# Editing a minibinder against LolA

The target is the outer membrane lipoprotein carrier protein LolA from Nitrosomonadales.

Target sequence: MRSLFLLLCLVSAAVHAETVPSAPPDDWGLPQLMRALAQVQTSQGKFVERKFLSVLNKPLESSGTLSFRAPDHLEKHTLAPLTENLVLDGGVLTIDNPARNIRRTLVLQEYPAVWAFVESIRSTLAGDLPTLQRFYAVSLEGDAAKWRLQLSPIEQRTREMVREIVIAGRDNRVTSIEMRESNGDRSSMRVTEDTQ

Starting binder sequence: ESKLTKREFEVNKFLFENILYFLNLLYFAGKLPKEDFRFFLKDDAKYLDVPDDFDFDDEEYFEKLAKEIKEFFKRRANR

Co-folded model of the target and the binder:
Amino acid sequence: MRSLFLLLCLVSAAVHAETVPSAPPDDWGLPQLMRALAQVQTSQGKFVERKFLSVLNKPLESSGTLSFRAPDHLEKHTLAPLTENLVLDGGVLTIDNPARNIRRTLVLQEYPAVWAFVESIRSTLAGDLPTLQRFYAVSLEGDAAKWRLQLSPIEQRTREMVREIVIAGRDNRVTSIEMRESNGDRSSMRVTEDTQ
Amino acid sequence: ESKLTKREFEVNKFLFENILYFLNLLYFAGKLPKEDFRFFLKDDAKYLDVPDDFDFDDEEYFEKLAKEIKEFFKRRANR
Repeated sequence: MRSLFLLLCLVSAAVHAETVPSAPPDDWGLPQLMRALAQVQTSQGKFVERKFLSVLNKPLESSGTLSFRAPDHLEKHTLAPLTENLVLDGGVLTIDNPARNIRRTLVLQEYPAVWAFVESIRSTLAGDLPTLQRFYAVSLEGDAAKWRLQLSPIEQRTREMVREIVIAGRDNRVTSIEMRESNGDRSSMRVTEDTQ
Repeated sequence: ESKLTKREFEVNKFLFENILYFLNLLYFAGKLPKEDFRFFLKDDAKYLDVPDDFDFDDEEYFEKLAKEIKEFFKRRANR
């Protein structure tokens, strides 16, 4: 009869072990979002962008196309009101403005603030969390259906130019990019993916 | 407070000129209020080739500057 108490002790220990919940398979968070974004090898869409200069009463609007090819090829083709082509390839940014007869090539790592800004977009689209966290303190809000990444620059030189970037989306698609500049200027871009 | 390198200043000036070009076009098209354009030019005067004591509030000086900016971009586009 005394062995029943030993069985009760063993049962109590087993009960503690059996109540450990399994790791939730739907712990959605920053690693899961970035992994989902990393599945996208190519994407293409249209944009409308508004630049809110603190000194102006009305925003400047532009529109055009965006494309991405993982891991490091981005194109932004502004079509209205004026043509401008931005091409990122392998850490080199080419800026082409035919109306001004201007073409310029930048090796991004020579221009820290421009590099940090470009990496906010490239690293997010590529699902490259290690690189994104090199440049930004990253905060995630929402869930898989509707999420927001808040990016705060780490490096002092970048903080003098960029106060904050907010990237929003759903599932593995970016739908908007907002930037606040340290001078009080803002930009807002909405992205509509092409569904053909 | 950081000091800009020569390269950083040049890139910032290039980016400024992108916005300047567009605002100058809007101004001469009658789509940008004069006071908005004046304040934009004053706020970024370091990127303009003007004396440190340039009077942005003088109407004749302002209009001359706006025309000079228009001609600057016109010459560059025609190269």

Every structure and every change in binding described here is a computed prediction, with no measurement behind it.

## D43->R

Following D43->R, how does the binder compare with the starting design in its binding to LolA? It is predicted to bind better.

In the binder's second helix, D43 rests against target V55. Arginine keeps that contact and adds a hydrogen bond to target S54 and a salt bridge with target D185. A long, positive side chain probably suits this spot because it can reach and pair with an acidic group, which aspartate cannot. This mutant becomes the current lead.

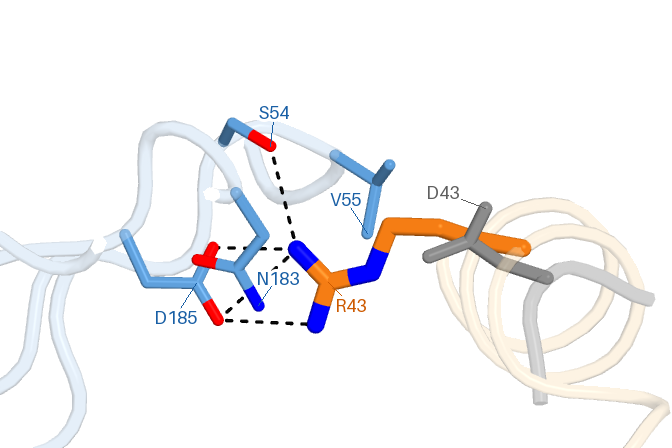
D43->R is shown with the old side chain in gray, the new one in orange, and target S54, V55, N183 and D185 in blue. In every panel, a dashed line is a polar contact in that particular model; the text follows the consensus of the predictions, so the two can differ.

## F14->W

Does F14->W weaken or strengthen binding to the target? It weakens predicted binding relative to the current lead.

Binder F14, in the first helix, lies against target I95, I102 and R104. Tryptophan holds on to I95 and R104 but loses I102. Elsewhere, binder I19 gains contact with target K51, and binder D36 loses a hydrogen bond to target N57. Both rings are aromatic, so the likely problem is shape: the larger one may fit this patch less closely. F14 stays.

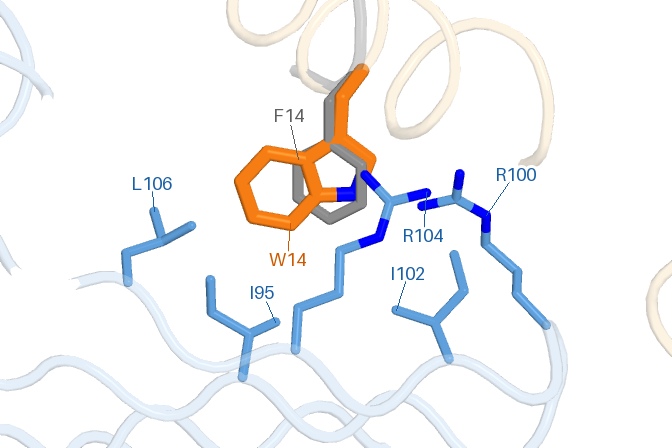
F14->W is shown among target I95, R100, I102, R104 and L106.

## I19->G

Can you tell whether I19->G improves or worsens binding? It worsens predicted binding by a wide margin.

In the current lead, I19 of the first helix sits against target L53. With glycine there, the binder cannot be placed reliably on the target, so there are no new contacts to read. Glycine removes a hydrophobic side chain and also tends to destabilize helices, and either effect could be responsible. I19 is retained.

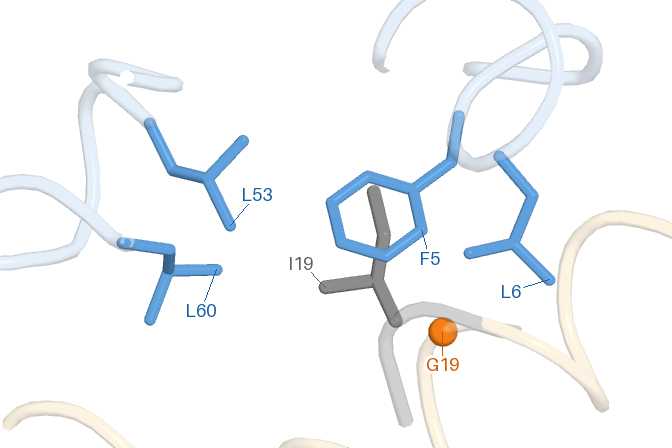
I19->G is shown with target F5, L6, L53 and L60.

## L26->R

Does L26->R make the binder less effective at binding LolA? No, it is predicted to be about equally effective.

Binder L26, in the first helix, only grazes target L60, and arginine does the same. The backbone of binder S2 loses its hydrogen bond to target E160, at no evident cost. Position 26 seems too peripheral for even this change from hydrophobic to charged to matter much. The current lead keeps L26.

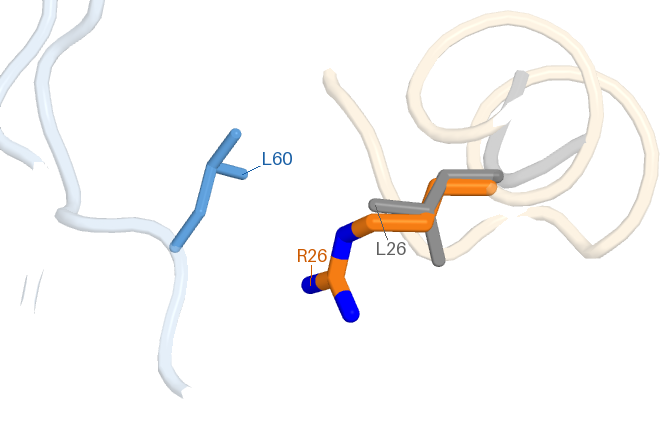
L26->R is shown beside target L60.

## F39->W

With F39->W, how does the binder compare with the current lead? It is expected to bind comparably.

F39, in the binder's second helix, makes only slight contact with target V55, while the larger tryptophan settles against it. Binder I19 also picks up target K51, and binder D36 gives up a hydrogen bond to target N57. These changes may offset one another, or each may simply be minor. The edit is not carried forward.

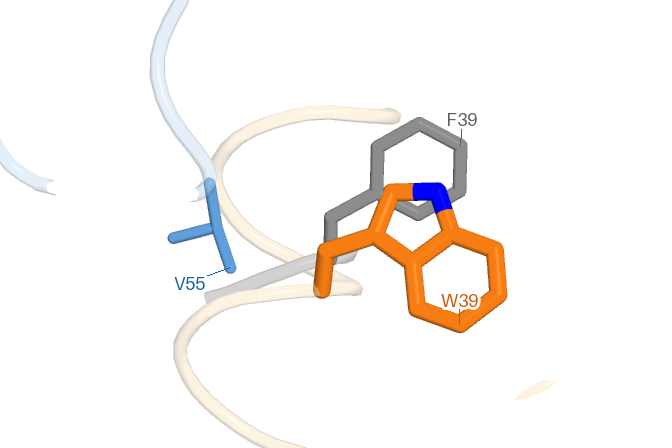
F39->W is shown next to target V55.

## R76->E

Does R76->E weaken or strengthen binding? It strengthens binding, according to the prediction.

R76, in the binder's third helix, holds a positive charge close to target R100, which is also positive. Glutamate instead forms a salt bridge with R100 and lies against both it and target I102. Binder F73 and A77 now meet target R100 as well, and binder V11 reaches target L106. Turning repulsion into attraction plausibly lets this helix sit closer. The mutant, carrying D43->R/R76->E, becomes the current lead.

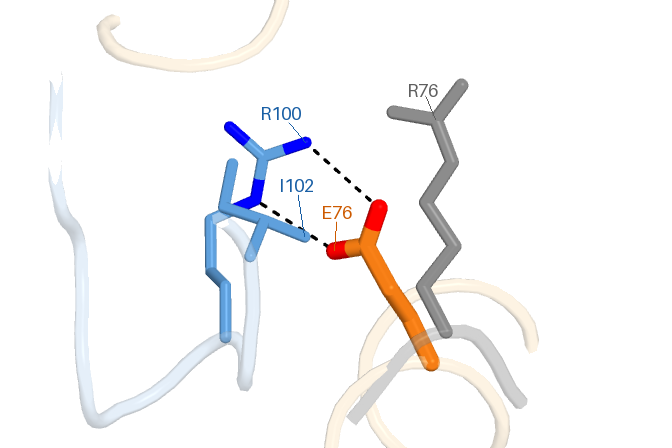
R76->E is shown with target R100 and I102.

## E10->K

Can you say whether E10->K improves or worsens binding to LolA? It makes computed binding far worse.

Binder E10, in the first helix, only brushes target R104, and the lysine mutant yields no trustworthy bound arrangement. So light a contact does not explain so large a loss. One possibility is electrostatic: charges act at a distance, and a lysine could repel target R104 or unsettle the binder's own helix. E10 stays.

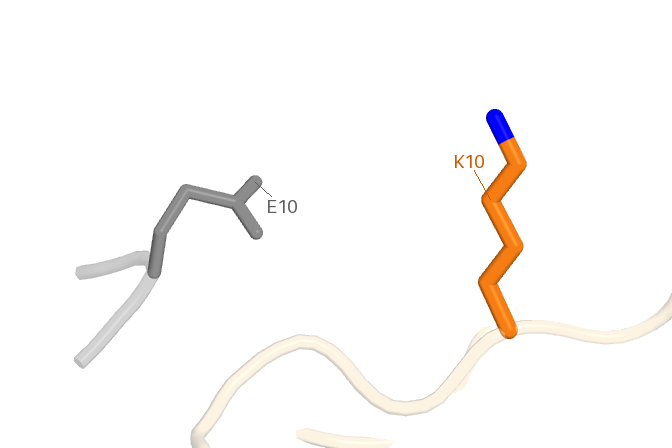
E10->K is shown with the mutant laid onto the earlier design's pose, where no target residue is close enough to be drawn.

## A77->E

Does A77->E render the binder less effective? No, its predicted binding is much the same.

A77, in the binder's third helix, is tucked against target R100. Glutamate only skims target A99, R100 and N101, forming no salt bridge. Binder N18 gains a hydrogen bond to target N97, while binder E76 loses contact with target I102. Apparently an acid needs the right geometry, as well as a nearby arginine, to help. The current lead keeps A77.

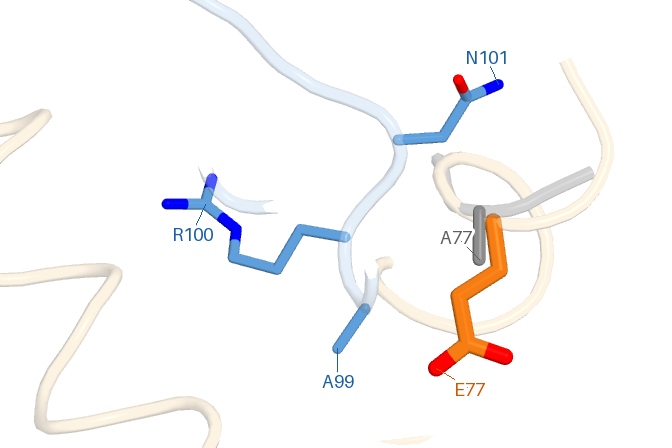
A77->E is shown near target A99, R100 and N101.

## R7->K

After R7->K, how does binding compare with that of the current lead? The two are predicted to be comparable.

Binder R7, in the first helix, forms a salt bridge with target E110 and leans on target Y111. Lysine does both jobs, although binder A77 slips away from target R100. A positive charge on a long side chain seems to be enough here, whichever residue supplies it. R7 remains.

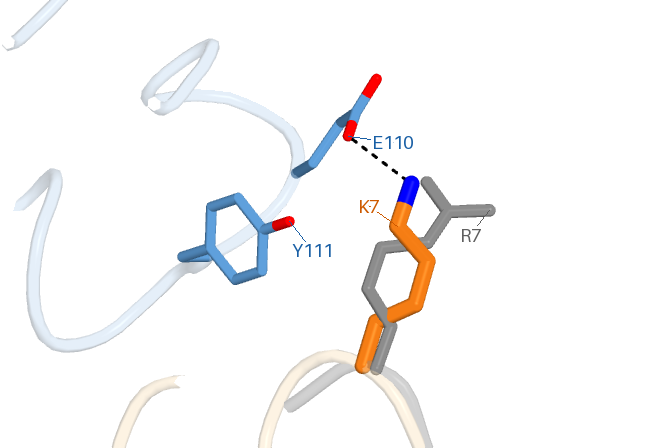
R7->K is shown with target E110 and Y111.

## E76->K

Does E76->K weaken or strengthen the binder's hold on the target? It weakens the modelled binding.

Binder E76 pairs with target R100 and also lies against target I102. Lysine gives up these interactions and makes only glancing contact with target R100 and N101. Its neighbors in the third helix, F73 and A77, lose target R100 too. With both arginine and lysine faring worse than glutamate, charge is the likeliest explanation at this position. E76 is kept.

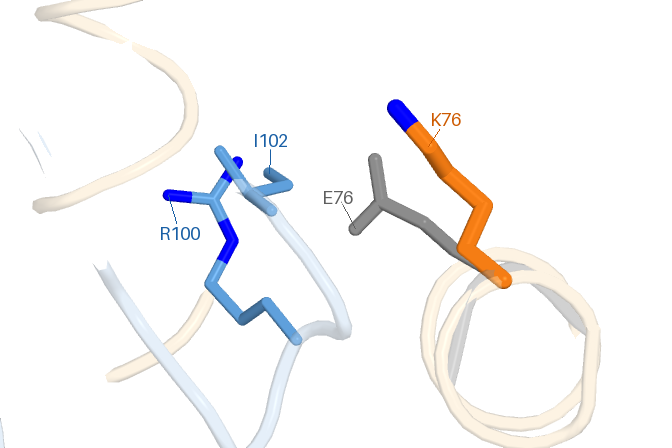
E76->K is shown alongside target R100 and I102.

## S2->N

Can you tell whether S2->N improves or worsens binding? It does neither, and looks neutral in the prediction.

S2, in the loop at the binder's N-terminus, hydrogen bonds to target E160 through both its backbone and its side chain. Asparagine loses those bonds and scarcely reaches E160. Hydrogen bonds at a flexible chain end compete with water, which may be why their loss costs so little. S2 stays.

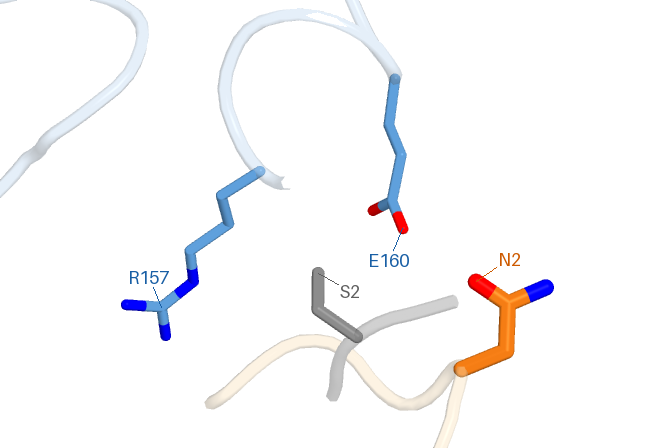
S2->N is shown with target R157 and E160.

## F22->I

Does F22->I leave the binder less effective at binding the target? No, it is expected to be about as effective.

Binder F22, in the first helix, nestles against target L60, P81 and L82. The smaller isoleucine loses P81 and only lightly meets L60 and L82. The contacts do not explain why this is tolerated, though keeping a hydrophobic side chain may help. The edit is not adopted.

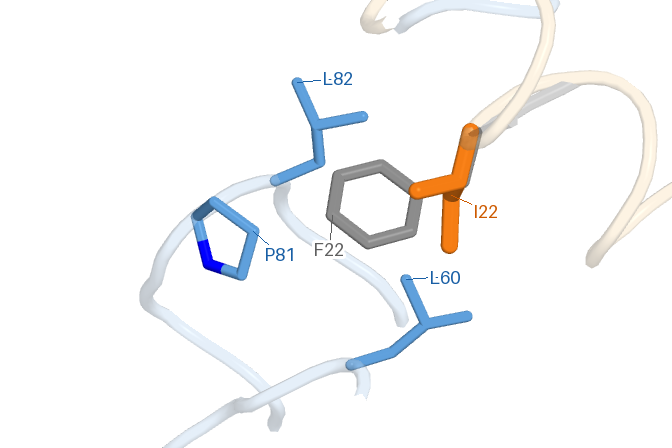
F22->I is shown among target L60, P81 and L82.

## F14->K

Following F14->K, how does the binder compare with the current lead? It is predicted to bind far worse.

Lysine loses the contacts that the phenylalanine ring makes with target I95 and I102. It still lies against target R104, but now sets one positive charge beside another. The binder shifts on the target: its S2 loses the hydrogen bonds to target E160, its A77 leaves target R100, and its L15 meets target S3 and L4.

Lost hydrophobic packing and added repulsion probably act together. That reading also fits tryptophan, which is uncharged, keeps part of the packing and suffers less. F14 is retained.

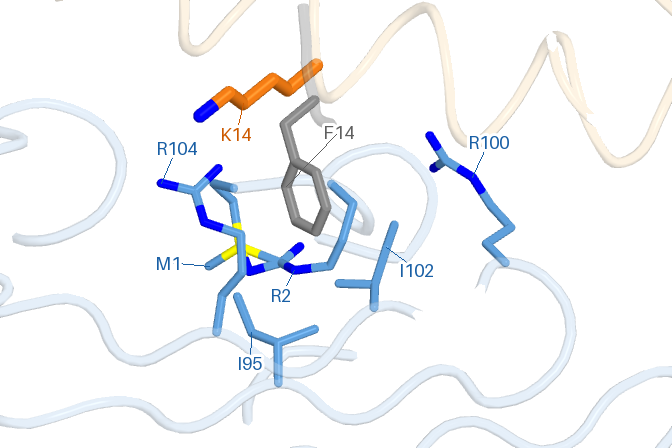
F14->K is shown with target M1, R2, I95, R100, I102 and R104.

## F39->R

Does F39->R weaken or strengthen binding to LolA? It strengthens predicted binding.

In the current lead, F39 of the second helix rests on target V55. Arginine preserves that packing and adds a hydrogen bond to the V55 backbone. Binder N18 also gains a hydrogen bond to target N97, and binder D36 gains packing against target N57.

Tryptophan at this position contacts target V55 without a predicted benefit, which suggests that arginine's polar tip matters more than bulk, although the two edits are made on different leads. This mutant becomes the current lead.

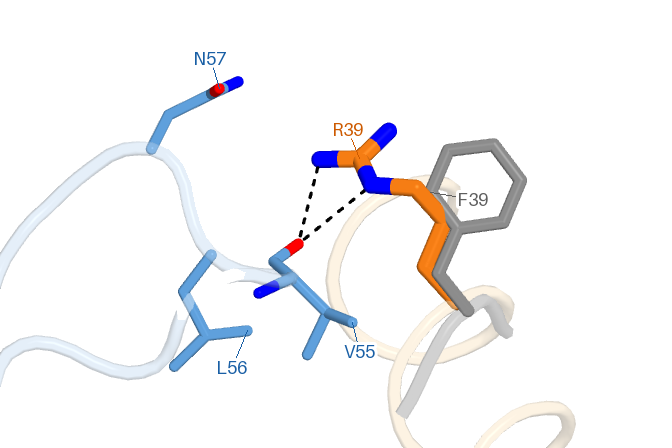
F39->R is shown beside target V55, L56 and N57.

## K3->Y

Can you say whether K3->Y improves or worsens binding? Neither, as computed binding holds about steady.

Binder K3, in the N-terminal loop, has only marginal contact with target R157, and tyrosine engages it no further. The hydrogen bond between binder N18 and target N97 disappears, which hints that it contributes little. The current lead keeps K3.

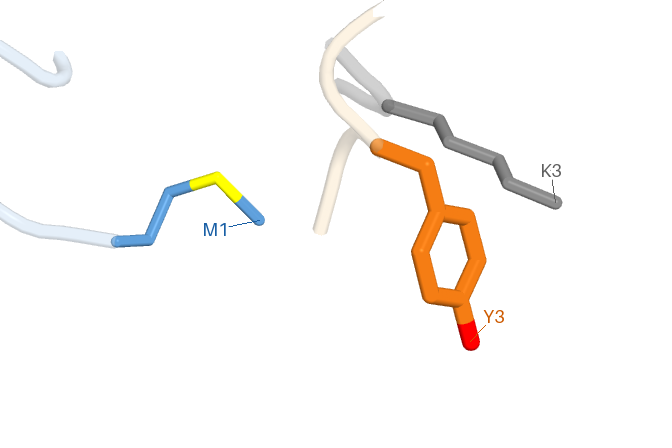
K3->Y is shown with target M1.

## The final design: F39->R/D43->R/R76->E

The best design overall carries F39->R/D43->R/R76->E. It is predicted to bind far better than the starting design, and its interface is modelled with confidence.

Final binder sequence: ESKLTKREFEVNKFLFENILYFLNLLYFAGKLPKEDFRRFLKRDAKYLDVPDDFDFDDEEYFEKLAKEIKEFFKREANR

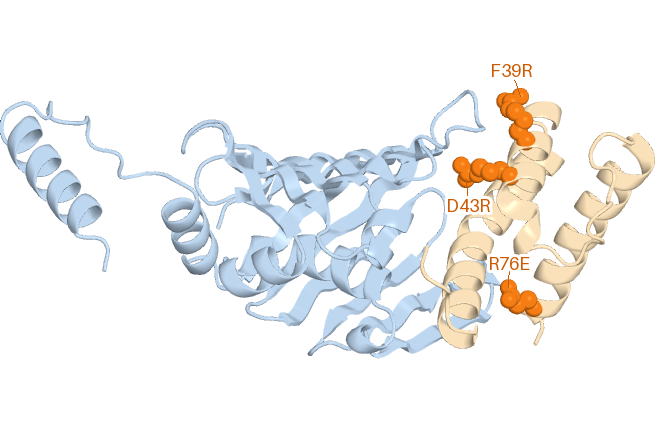
The whole final complex is shown with the target in pale blue, the binder in pale orange, and the side chains of F39->R/D43->R/R76->E as orange spheres.

## What LolA wants from a binder

The predictions favor a hydrophobic face on the binder's first helix. Phenylalanine is the best of the residues tried at position 14, against target I95, I102 and R104, and isoleucine is strongly preferred to glycine at 19. Binder V11, Y21, F22, L23 and L25 extend that face, with F40 contributing from the second helix. Of these, only F22 is varied, and it tolerates isoleucine.

Around that face, the predictions favor side chains that complement the target's charges and polar groups. Target R100 is best matched by an acid at binder position 76, and it also pairs with binder E17. On the second helix, arginine at 43 reaches target S54 and D185, while arginine at 39 bonds to the backbone of target V55. Either arginine or lysine serves at binder position 7, opposite target E110. The edits tried at binder positions 2, 3, 26 and 77 make little predicted difference.

The choices to avoid, as far as the predictions go, are tryptophan or lysine at binder position 14, glycine at 19, lysine in place of the glutamate at 10, and a positive charge at 76, next to target R100.